Shaping a minibinder for a protoporphyrinogen oxidase

The target is a menaquinone-dependent protoporphyrinogen oxidase from Marinilabiliaceae, an enzyme of heme synthesis. The site combines an isoleucine-rich helix, nearby strands and loops, and a few charged side chains. The binder has 74 residues and meets it with two helices.

Target: MKTAIIYESKHGTTANVAQAISDGINDSVTELINLAKNEKTDLTQYDLIVLGASIHAGKIGKNMKKFINKNIITLLEKPIALFICFMNDIEKELQFANAFPELLRNHAFASCYAGGEFKLEKMNFIEKIIIKRITGIRYSVSNINYDQIDQLISRISANILTNYHS

Starting binder: NKELERQLKYYARAQKELKKYQGELAGQEQYIEENGATEESEKKEDGLEDIVSMLHDLLAVLRMNIEKAIKEMQ

Every structure and every effect on binding here comes from computation, not experiment. Each variant is built on, and compared with, the best design so far: the incumbent. Swaps always refer to the binder.

Does A14→F + E49→N make the association less stable? A14, in the first helix, rests against target I134; E49, in the second, pairs with target K62. Prediction: yes, it becomes less stable. F14 adds target I131, but the E49 salt bridge goes, as do hydrogen bonds from binder Y10 and R13 to the target backbone. The bulky ring may displace the first helix.

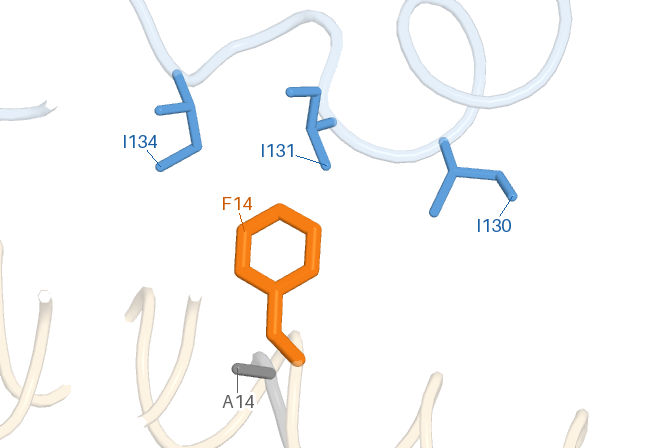
A14→F near target I130, I131 and I134, with the old side chain gray, the new one orange and target residues blue. These views use one predicted model apiece and draw its polar contacts as dashes; the description keeps to bonds found in a majority of the models.

Is Y10→V + I51→W a gain or a loss? First-helix Y10 touches target I134 and T135, hydrogen-bonding to the latter's backbone; second-helix I51 meets target I130. Prediction: seemingly a large loss. W51 spreads onto target E127 and I131, while V10 keeps only T135 and cannot make the hydrogen bond. That missing bond or tryptophan's bulk could be responsible.

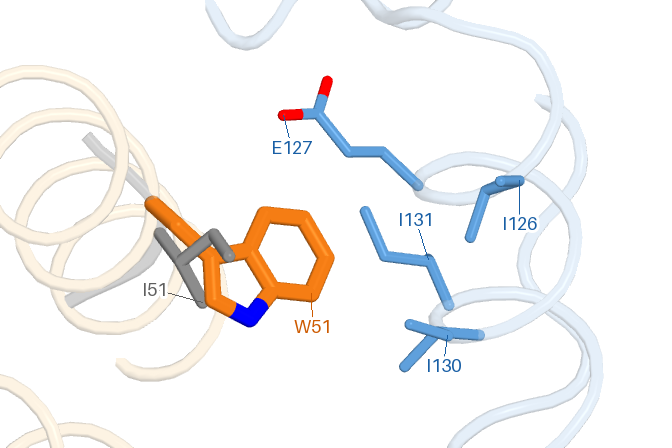
I51→W beside target I126, E127, I130 and I131.

What's the call on S53→N + N65→F: keep, cut or indifferent? Both sit in the second helix, where S53 hydrogen-bonds to target H56 and N65 grazes target Y139. Prediction: keep; binding improves. N53 still touches the histidine, binder D57 now hydrogen-bonds to it, and F65 lies against Y139. Either change could help, and both enter the incumbent.

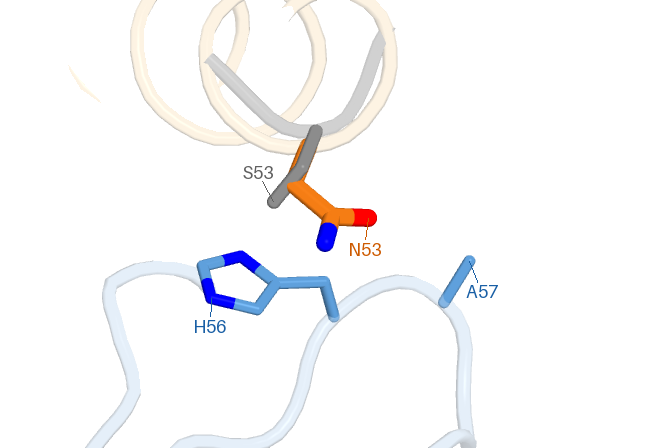
S53→N with target H56 and A57.

Would A69→I make the binder better? A69, late in the second helix, has no lasting target contact. Prediction: probably not; it looks unchanged. Binder F65 picks up target V141, but the isoleucine itself stays out of reach.

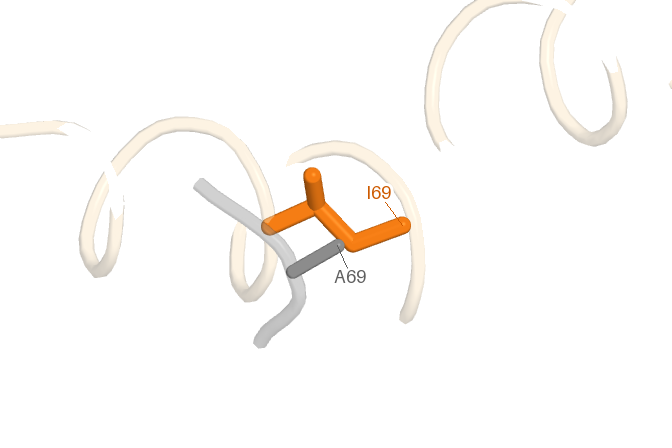
A69→I, with no target residue close enough to draw.

Does E49→V + N53→D loosen the binder's hold? E49 pairs with target K62, and N53 touches target H56. Prediction: no, the hold is unaffected. D53 keeps the histidine contact, while position 49 and binder E45 both lose their salt bridges to K62. Such pairs may be worth little when water competes for the charges.

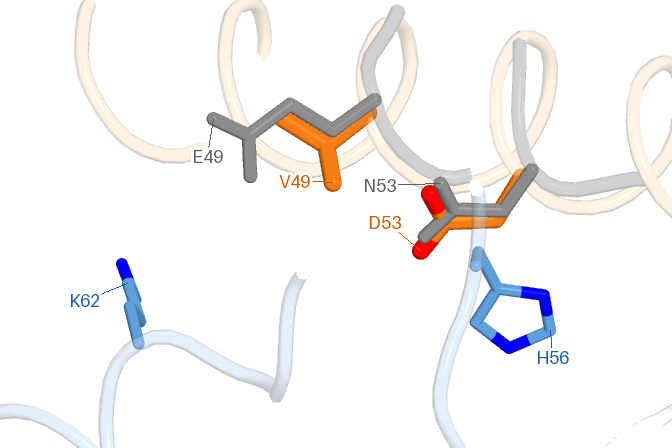
N53→D + E49→V with target H56 and K62.

Does E45→A + D50→E destabilize the association? These second-helix acids pair with target K62 and K10, respectively. Prediction: no, stability is about the same. Both bridges disappear and E50 settles against the like-charged target E127, again suggesting that these ion pairs contribute little.

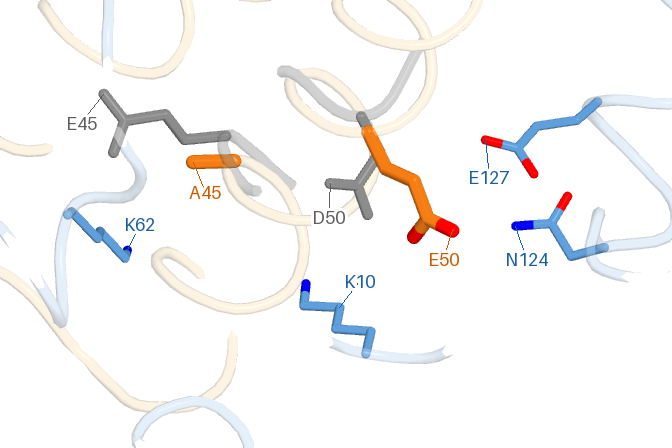
D50→E + E45→A with target K10, K62, N124 and E127.

Would you count H56→Q as a gain or a loss? The binder's own H56, in the second helix, leans on target A57. Prediction: seemingly a wash. Glutamine only brushes target A57 and G58. Binder D50 loses its salt bridge and D57 its hydrogen bond, but N53 gains a bond to the backbone of target A57, perhaps compensating.

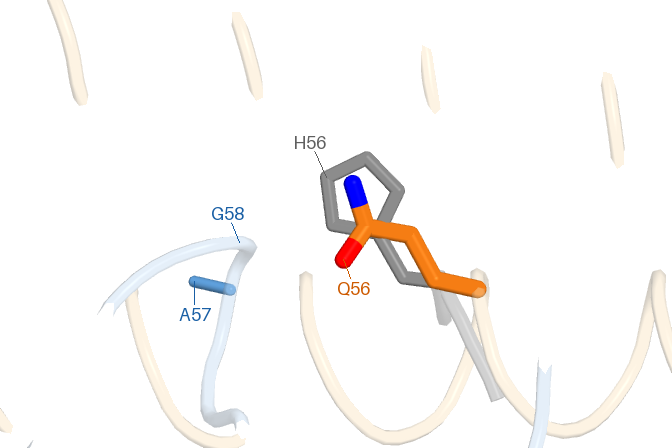
Binder H56→Q beside target A57 and G58.

Keep, cut or indifferent on E45→S + A60→E? E45 pairs with target K62, and A60, further along the second helix, touches target M87. Prediction: indifferent; binding is flat. S45 lets go of the lysine, while E60 reaches both M87 and N88 on the target. There appears to be room for a longer side chain, but no clear reward.

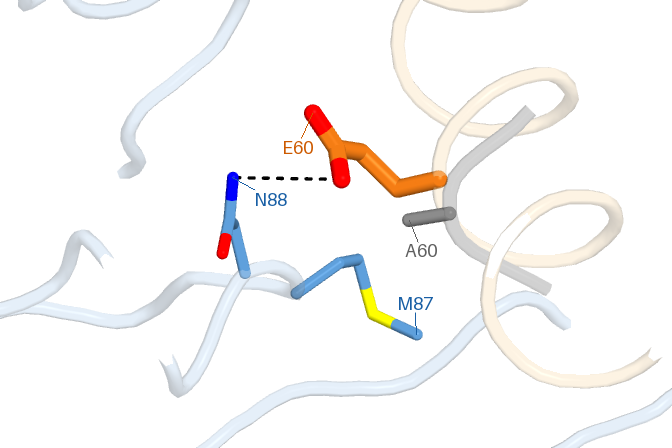
A60→E against target M87 and N88.

Would E39→P improve the binder? E39 sits early in the second helix, off the interface. Prediction: probably not; it looks unchanged. Proline makes no contact either, and helices often tolerate it near their start.

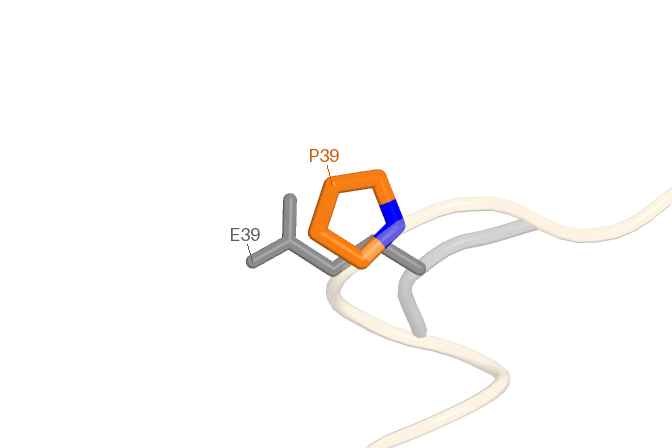
E39→P, with no target residue near enough to show.

Does E17→T + N53→G weaken the hold? First-helix E17 pairs with target R133 and touches I134; N53 meets target H56. Prediction: no, the hold is about the same. T17 keeps I134 without the salt bridge, and G53 only skims target H56 and A57. Neither original side chain seems essential.

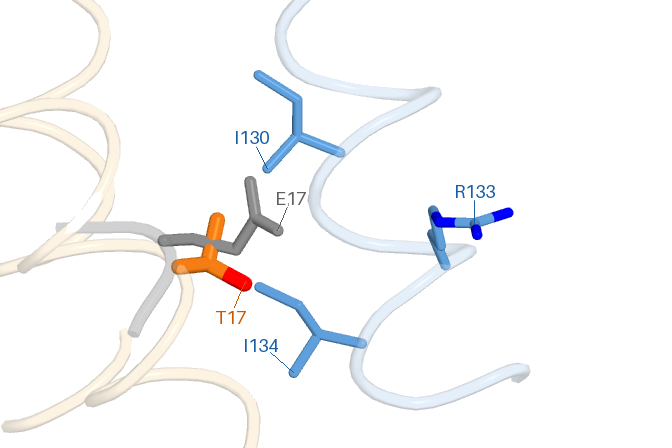
E17→T with target I130, R133 and I134.

Does D46→P + M54→L make the complex less stable? D46 pairs with target K62, while M54, mid-way along the second helix, nestles among target F118, M123, E127, I130 and I131. Prediction: yes, stability falls. L54 misses I130, and both position 46 and binder E45 lose K62. Branched leucine may fit less well than flexible methionine, or proline may distort the helix.

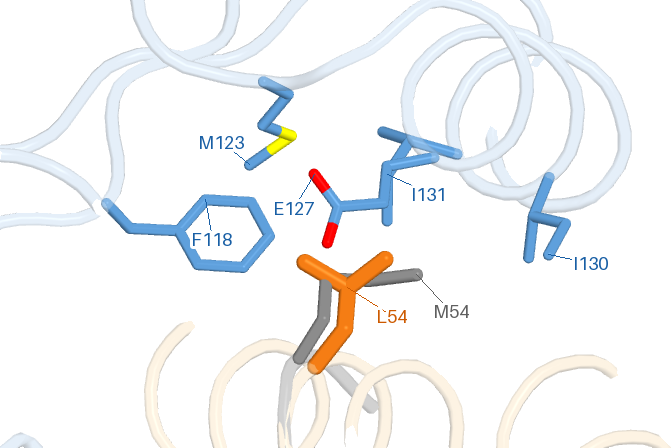
M54→L among target F118, M123, E127, I130 and I131.

Is Q7→D + F65→G a gain or a loss for binding? Both residues meet target Y139, first-helix Q7 through a hydrogen bond and F65 through packing. Prediction: seemingly a loss. Neither replacement keeps a steady contact. Leaving the tyrosine less covered is a plausible cause, as is glycine's tendency to loosen helices.

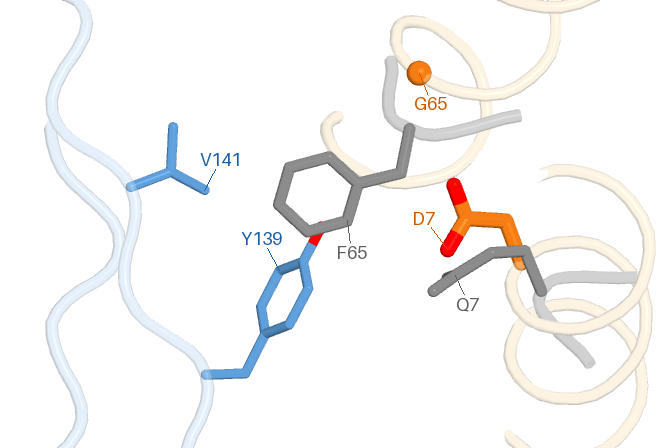
F65→G + Q7→D with target Y139 and V141.

What's your call on N53→H? N53 lies against target H56. Prediction: indifferent; binding is flat. The new histidine keeps that contact, and binder D46 loses its bridge to target K62 at no apparent cost.

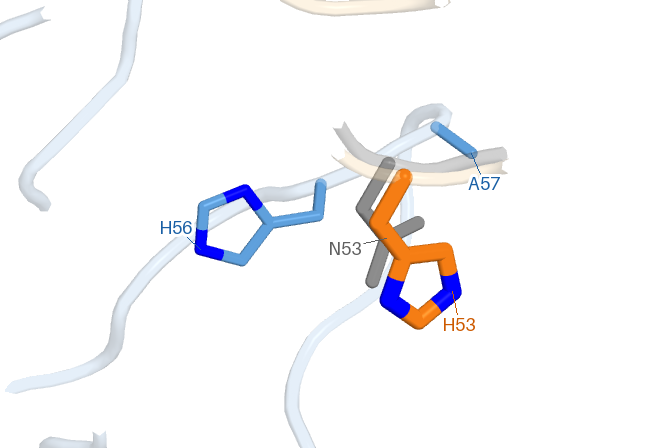
N53→H beside target H56 and A57.

Would F65→N make a better binder? This restores the starting residue where phenylalanine covers target Y139. Prediction: probably not; it looks unchanged. N65 scarcely reaches the tyrosine, so the ring seems dispensable. That points toward N53 for the earlier gain, yet position 53 tolerates several replacements, and the contacts don't settle the matter.

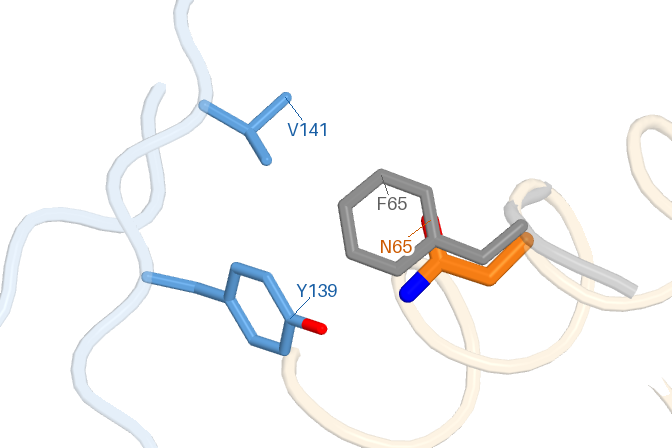
F65→N near target Y139 and V141.

Does E49→K + N53→R reduce the hold on the target? E49 pairs with target K62, and N53 touches target H56. Prediction: yes, the hold is reduced. R53 keeps the histidine but approaches target K10, K49 has no steady partner, and binder Q7 and E45 lose their polar links. Since valine and aspartate are tolerated at these positions, added positive charge near the target's lysines is the likely problem.

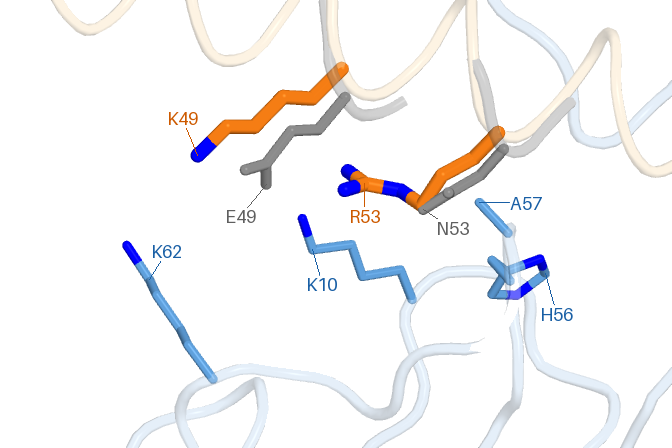
N53→R + E49→K with target K10, H56, A57 and K62.

Does R13→H + I51→M leave the association less stable? First-helix R13 lies against target I134 and hydrogen-bonds to its backbone; I51 touches target I130. Prediction: yes, much less stable. H13 keeps the packing but loses the bond. M51 adds target E127, while binder M54 slips off I130. Either disruption could explain the drop.

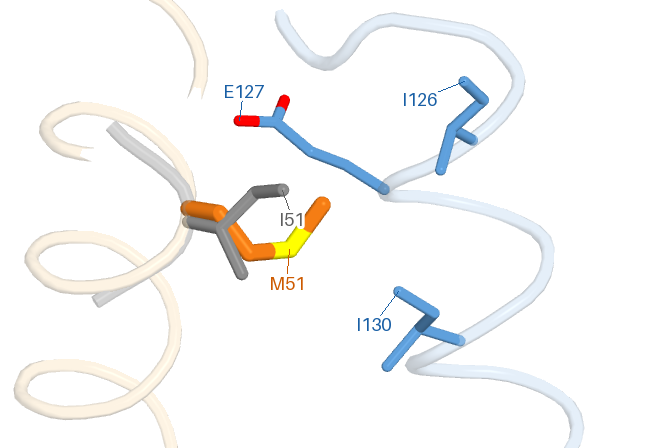
I51→M with target I126, E127 and I130.

Is L62→M a gain or a loss? L62, in the second helix, touches target Y139. Prediction: seemingly a gain. Methionine spans target T135 and Y139, binder Y10 hydrogen-bonds to the backbone of target G136, and binder Q7 trades its Y139 bond for packing on target I137. The flexible chain may let this loop seat better, even though binder M54 loses target F118. M62 joins the incumbent.

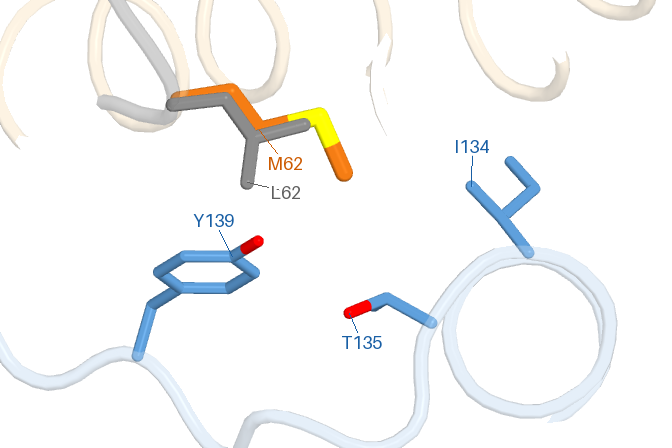
L62→M with target I134, T135 and Y139.

Keep, cut or indifferent on R13→M? R13 both touches target I134 and hydrogen-bonds to its backbone. Prediction: cut; binding worsens sharply. M13 preserves the packing but cannot donate that bond. Binder Y10 shifts its own bond from target G136 to T135, and binder L58 loses I134. Histidine also misses the I134 bond, so arginine's long reach to the backbone probably anchors this region.

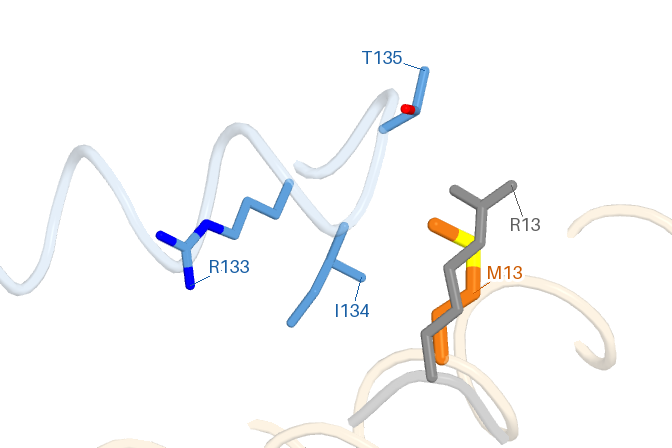
R13→M beside target R133, I134 and T135.

The best design carries S53→N + N65→F + L62→M. It is predicted to bind far better than the start, with a confidently modelled interface.

Final binder: NKELERQLKYYARAQKELKKYQGELAGQEQYIEENGATEESEKKEDGLEDIVNMLHDLLAVMRMFIEKAIKEMQ

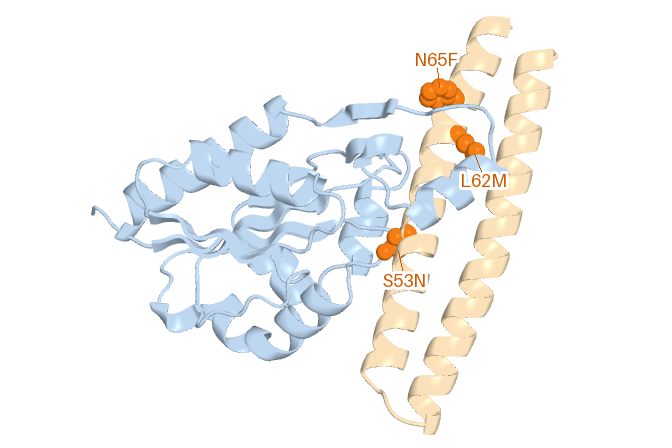
The final complex, with the target pale blue, the binder pale orange and side chains that differ from the start as orange spheres.

So what does this target want? The predictions favor arginine at binder position 13, bonded to the backbone of target I134, and methionine at 62, against target T135 and Y139. Single swaps support both. Paired swaps suggest, less firmly, keeping binder Y10 on the target loop, a small A14, and hydrophobic I51 and M54 against the isoleucine-rich helix. Binder L58 and V61 complete the modelled core on target F118 and Y139, though neither is varied.

The predictions are lenient at binder positions 17, 39, 45, 50, 56, 60 and 69, and individual salt bridges appear expendable. They favor avoiding added positive charge around 49 and 53, extra bulk at 14 or 51, proline at 46, and stripping both 7 and 65 away from target Y139, though each of those warnings comes from paired swaps.